Tuning an antibody Fv against a LuxR-type helix-turn-helix protein

A lone phenylalanine sits among the charged, polar and aliphatic residues of this site, which spans helices and a short loop. The target is an HTH luxR-type domain-containing protein from Paracoccaceae.

Target sequence: MTALPPNAFTAHGSMGLHVMAAMAHFGTSRLSEREAEVAQLILQGHSSKVIARMLGNSPETVKVFRKRIHTKLGLATSAELFSLFLAALCAAPHGSTDDPLIHLN

Starting design: VH: QVQLLESGAVLARPGTSVKISCKASGFPNPDAFIHWVKQRPGQGLEWIGGNYAFLGKTMYDPKFQGRVTITADTSTSTVFMELSSLRSEDTAVYYCARSEDDFELYWGQGTLVTVSS VL: DIQMTQSPSSLSASVGDRVTITCKASQDIINSLSWYQQKPEKAPKSLIYYTNKLVDGVPSRFSGSGSGTDYTLTISSLQPEDFATYYCLQNLERPLTFGGGTKVEIK

Predicted complex (target, then binder):
Amino acid sequence: MTALPPNAFTAHGSMGLHVMAAMAHFGTSRLSEREAEVAQLILQGHSSKVIARMLGNSPETVKVFRKRIHTKLGLATSAELFSLFLAALCAAPHGSTDDPLIHLN
Amino acid sequence: QVQLLESGAVLARPGTSVKISCKASGFPNPDAFIHWVKQRPGQGLEWIGGNYAFLGKTMYDPKFQGRVTITADTSTSTVFMELSSLRSEDTAVYYCARSEDDFELYWGQGTLVTVSS
Amino acid sequence: DIQMTQSPSSLSASVGDRVTITCKASQDIINSLSWYQQKPEKAPKSLIYYTNKLVDGVPSRFSGSGSGTDYTLTISSLQPEDFATYYCLQNLERPLTFGGGTKVEIK
């Protein structure tokens, strides 16, 4: 995956604004600042190579962050990260500005 | 042949602004992170900030936030750094450096900025 | 901010000596550490990235090692052209931070 669009999400209408707000705060309650930043970029569809370029890291460092994110969020596979985001998005109140993860239990 | 070419030395007065350029040529991959690094005479290296122009991502050391603006022109493969409200401690060599995928840096030759009254 | 403590600040050695330079990070930097050589009046030159990966064209007498918070640059047999100042840089977290430098002088 080396040629994905730069930003997979755009804000249109109230649903689009809800998605963008949830994305901007995703993981901040459970992850370090850098881990949350990486998780958000993964959810936007960026490869480890592109994430490394964006953050001034190496791809190896990004792979370590992926492992830490999976551990801290209780994920067994990378596909589960997107499912977790969708679940949190559905649980978050419309217009909230917090980490959508806090609305899951 | 790969090259990062920085603009020429600048003599400036306190309170003014300076804008330095860094033009990339010869690199097979056009999209890379460009760093800016400061070195005062006889001192070590200090990271200022950087830019990943392809996705419009810019970041700064908080110490320089508000006085430094990093911009890019992708059509000319040129990155700019503007430093405002110049002080005597801003006298330094300013390097641009391009990071590759593995964080291997290629350095420009440096731009001397001298701030004097 | 991650502080990088580089030691020694200077050293003198003879041609052929084994030289080691260390950098200690204030927190785990996950091998996100690179080494640079700078000669007077010149731009820095990349030596090693990601702890131990040698930049193309850098002589094999240079090597890097370490993990966690402790990292080392080794020059196995010092040559006259190795007279320079050496810096480490962490690129795990912003702001990126350099070590204070190690000036290597040949006796």

Every structure and every change in binding described here is computed, not measured. Numbering is sequential along each chain. Binder residues are marked VH or VL, and unmarked residues belong to the target. Each round alters the template, the best design so far.

What does VH F103L do in CDR-H3?

Prediction: The change is predicted to impair binding. The phenylalanine rests against G56 in the target's loop. Leucine may cover that backbone less well, but the variant cannot be placed reliably, so this remains a guess. The starting design stays the template.

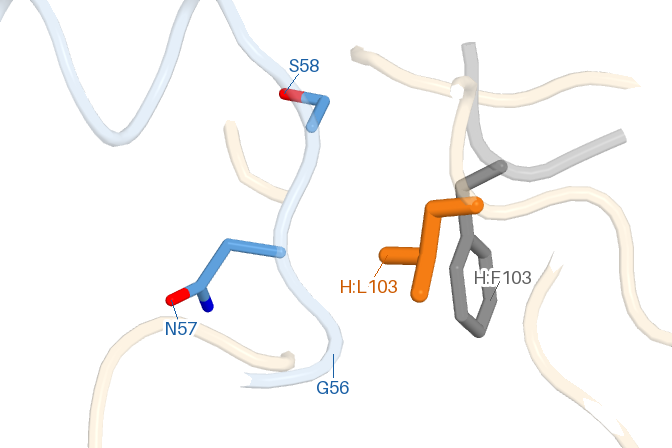
VH F103L beside G56, N57 and S58, with the old side chain gray, the new one orange and target residues blue. Dashes in these pictures mark polar contacts in a single prediction; some don't hold up in repeat predictions, and the text doesn't count them.

How does VL I30K fare in CDR-L1?

Prediction: It comes out ahead and becomes the template. The isoleucine lies against V64 and R68, whereas lysine keeps only V64. Elsewhere, VH F33 gains a backbone hydrogen bond with R53 and contact with L55, and VH H35 meets G56, while the salt bridges from VH D31 to R53 and VL D28 to R68 disappear. The benefit may lie in this resettling more than in the lysine's own contacts.

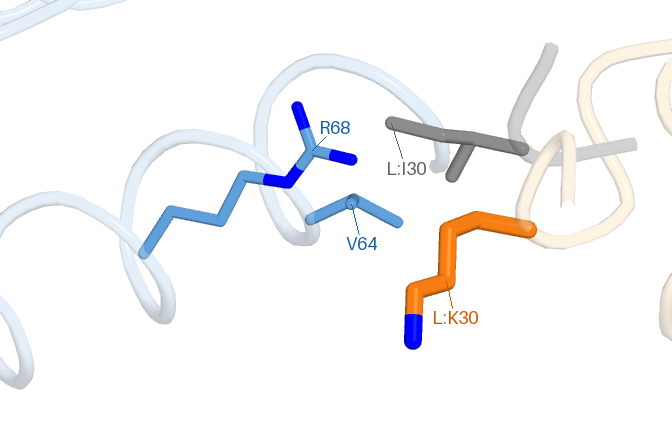
VL I30K with target residues V64 and R68.

What follows from VH S99N/VL L92W, one change in each CDR3?

Prediction: The predicted effect is positive, and both changes are carried forward. At VH 99, serine only grazes the target, while asparagine lies against G56 and hydrogen-bonds to the N57 backbone. At VL 92, leucine touches F65, while tryptophan spreads over T61, V64, F65 and R68 and keeps the backbone hydrogen bond to R34. A broad ring plausibly suits this helix face, but the credit cannot be divided between the two changes.

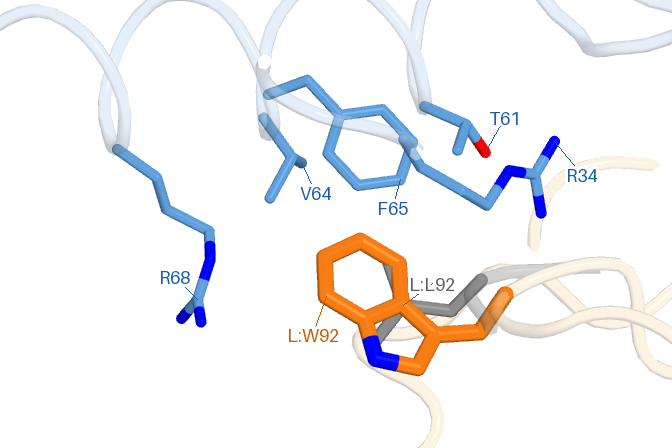
VL L92W with R34, T61, V64, F65 and R68.

What happens with VL S32G in CDR-L1?

Prediction: This variant comes out behind and is set aside. Serine hydrogen-bonds to T61, and glycine, with no side chain, hardly reaches it. The missing hydroxyl is the likely cost.

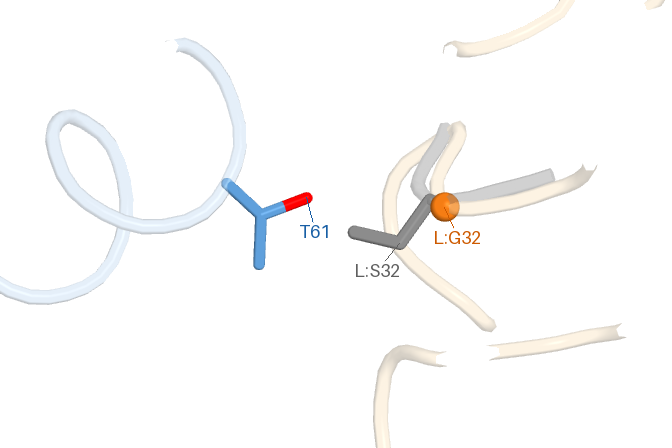
VL S32G next to T61.

How does CDR-L3 respond to VL W92D?

Prediction: Binding is predicted to be greatly impaired, so tryptophan stays. No dependable model of the complex emerges. Presumably a small, charged aspartate cannot replace a ring covering V64 and F65, even with arginines nearby.

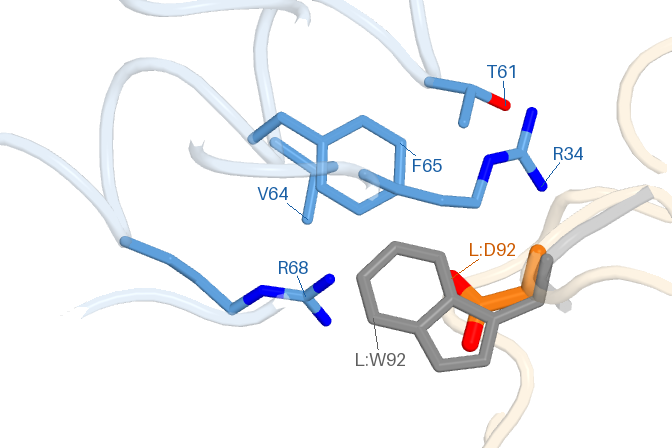
VL W92D with R34, T61, V64, F65 and R68.

What about VH F33Q in CDR-H1?

Prediction: The predicted effect is strongly negative, and the template stands. The phenylalanine contacts M54, L55 and G56, and its backbone bonds to that of R53. A polar amide may suit this greasy patch poorly, though the variant's placement is too uncertain to show it.

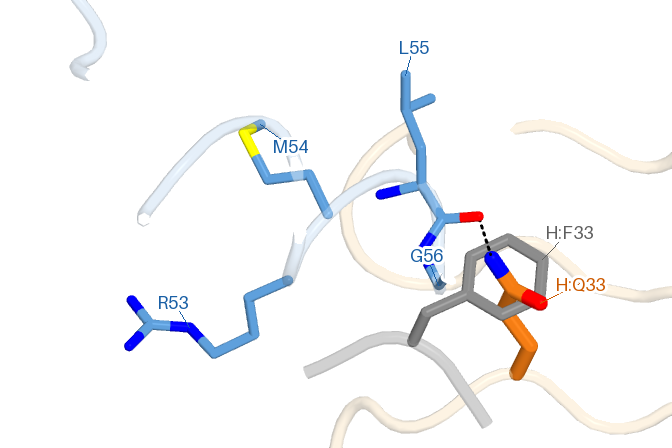
VH F33Q with R53, M54, L55 and G56.

What about VH F33L at the same position?

Prediction: Leucine is predicted to improve binding and joins the template. It only brushes M54, L55 and G56, and the backbone bond to R53 is gone. In CDR-H2, however, VH F54 now reaches R53 and M54, and VH L55 reaches L41, although VH Y52 leaves M54 and VH K57 loses a salt bridge to E37. A smaller side chain that is still nonpolar may let the neighbouring loop settle more favorably.

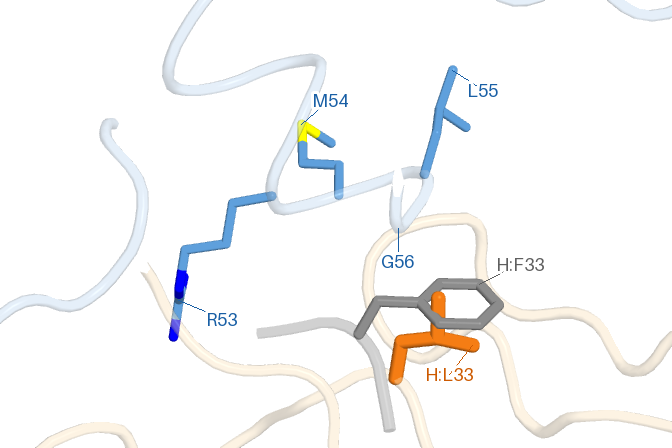
VH F33L with R53, M54, L55 and G56.

Where does VH P30T/VL N91Q leave the design?

Prediction: It comes out far behind, and neither change is kept. VH 30, in CDR-H1, has no stable target contact either way. At VL 91, in CDR-L3, glutamine repeats asparagine's hydrogen bonds, one to the G56 backbone and one from its own backbone to N57. The contacts do not explain the drop.

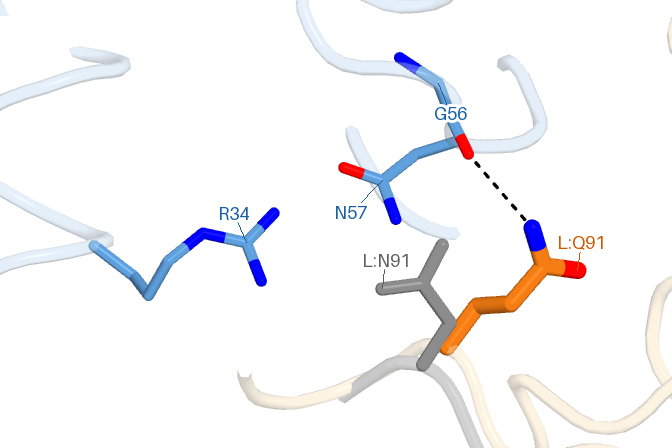
VL N91Q with R34, G56 and N57.

What does VL N91Q/R94L do within CDR-L3?

Prediction: The pair is predicted to impair binding severely and is dropped. The template's VL R94 lies near the like-charged R34 but forms a salt bridge with E37, which leucine cannot do. That loss or the longer amide at VL 91 could be responsible, and there is no trustworthy structure to consult.

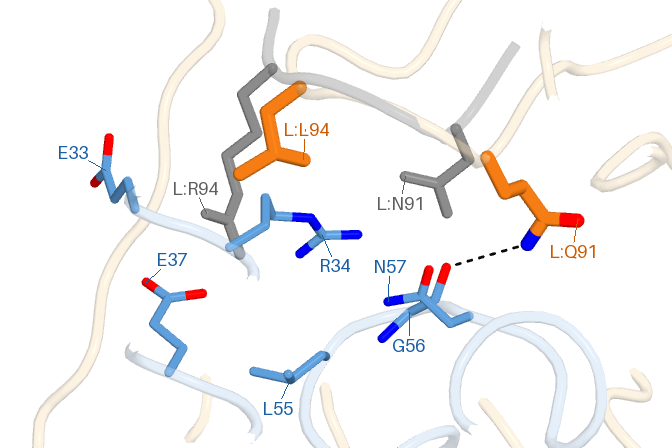
VL N91Q/R94L with E33, R34, E37, L55, G56 and N57.

How does VH P30I/VL Y50N compare with the template?

Prediction: It falls far behind in the prediction and is discarded. VH 30 still makes no lasting contact, and asparagine at VL 50, in CDR-L2, touches E60 as tyrosine does. The binder shifts, however: VH F54 leaves R53 and M54 to VH Y52, and VH L55 gives up L41 and meets M54. Removing either the rigid proline or the broad ring might cause this.

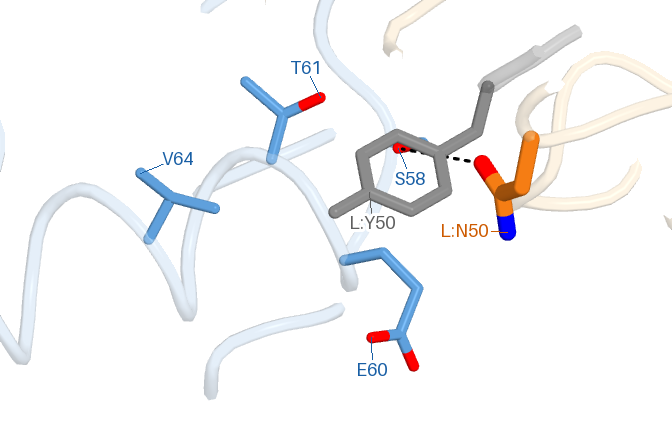
VL Y50N with S58, E60, T61 and V64.

What does VH F103L do on the present template?

Prediction: Predicted binding is about the same, and phenylalanine is retained. The ring now lies along N57, S58 and P59, while leucine covers G56, N57 and S58, and VH F54 loses contact with R53. Leucine seems an adequate substitute here, unlike in the first round, so a change's effect can depend on the surrounding design.

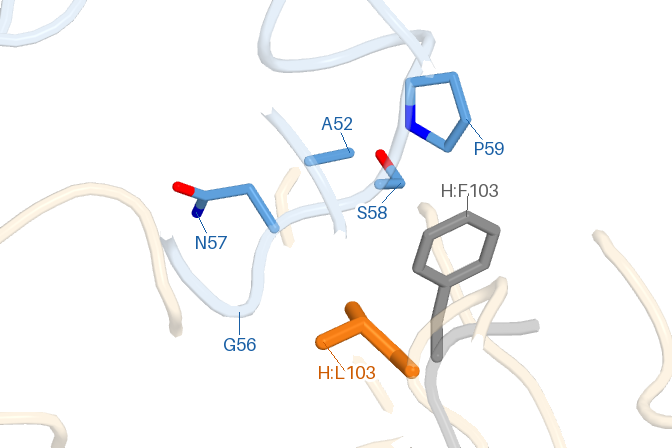
VH F103L with A52, G56, N57, S58 and P59.

What comes of VL T51A in CDR-L2?

Prediction: The predicted effect is neutral, leaving the template as it is. Neither side chain holds a contact with the target. Gains elsewhere, including a salt bridge from VL R94 to E33, bring no clear advantage.

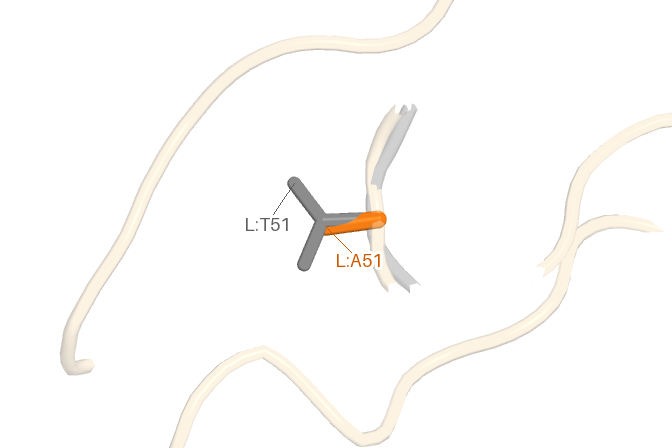
VL T51A, with no target residue near enough to draw.

How does VH N29D/VL N91F fare?

Prediction: The predicted effect is large and negative, and the pair is rejected. VH N29 only skims R53, whereas VL N91 hydrogen-bonds to the target's loop. Phenylalanine is bulkier and offers no side-chain hydrogen bond, which may matter, but the variant has no reliable placement and the new aspartate could also contribute.

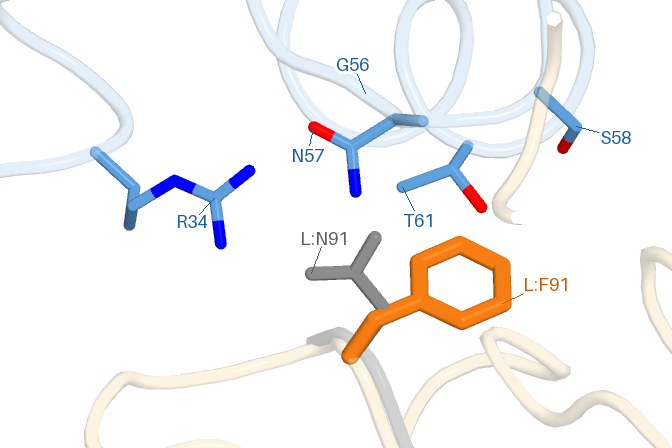
VL N91F laid onto the template's pose, with R34, G56, N57, S58 and T61.

What results from VH L33P/VL Y50R?

Prediction: Together they are predicted to impair binding sharply, so neither is adopted. Proline touches G56, and arginine keeps the tyrosine's contact with E60 while adding a salt bridge to it and a hydrogen bond to T61. Yet VL S32 loses its bond to T61, VL Y49 leaves S58, and VL K53 stops resting on E60. Arginine may simply displace useful neighbours, or proline may strain CDR-H1.

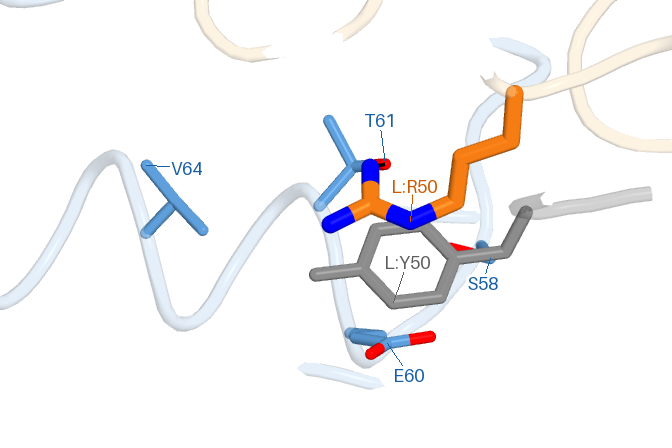
VL Y50R with S58, E60, T61 and V64.

What happens with VL S32T in CDR-L1?

Prediction: It comes out roughly level, and serine stays. Both residues touch T61 and hydrogen-bond to it. Taken with the glycine result, this suggests that the hydroxyl is what counts.

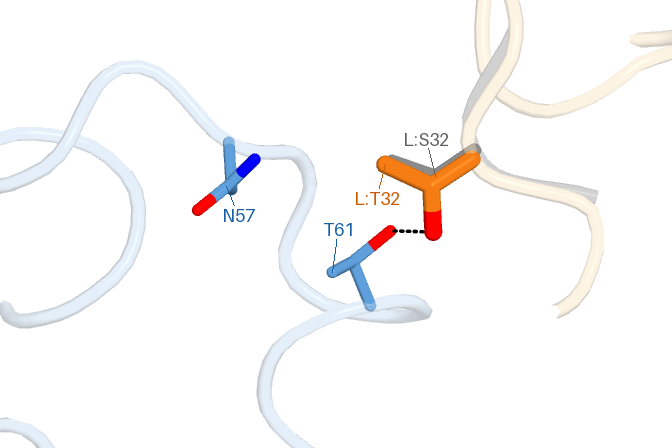
VL S32T with N57 and T61.

The best design carries VH F33L/S99N and VL I30K/L92W. It comes out far ahead of the start in the prediction, and its interface is modelled with moderate confidence.

Final design: VH: QVQLLESGAVLARPGTSVKISCKASGFPNPDALIHWVKQRPGQGLEWIGGNYAFLGKTMYDPKFQGRVTITADTSTSTVFMELSSLRSEDTAVYYCARNEDDFELYWGQGTLVTVSS VL: DIQMTQSPSSLSASVGDRVTITCKASQDIKNSLSWYQQKPEKAPKSLIYYTNKLVDGVPSRFSGSGSGTDYTLTISSLQPEDFATYYCLQNWERPLTFGGGTKVEIK

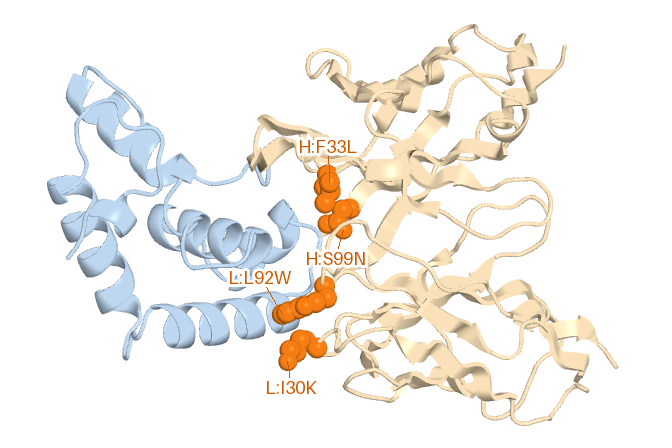
The final complex, with the target pale blue, the binder pale orange and side chains that differ from the start as orange spheres.

On the helix bearing F65, the predictions favor a broad aromatic at VL 92 and a small hydroxyl residue at VL 32 facing T61. Lysine is preferred to isoleucine at VL 30, despite nearby R68. Around M54 and L55, they favor a medium nonpolar side chain at VH 33, with CDR-H2 supplying the packing. The loop from G56 to S58 is met by asparagine at VL 91 and phenylalanine at VH 103, where leucine is tolerated only in the later design. Asparagine at VH 99 is favored only as part of a pair. Salt bridges link VH D101 to R53, VL K53 to E60 and VL R94 to E37.

The predictions argue against aspartate at VL 92, glutamine at VH 33 and glycine at VL 32. They also favor leaving VH P30 and VL Y50, VL N91 and VL R94 alone, though that evidence comes entirely from paired changes.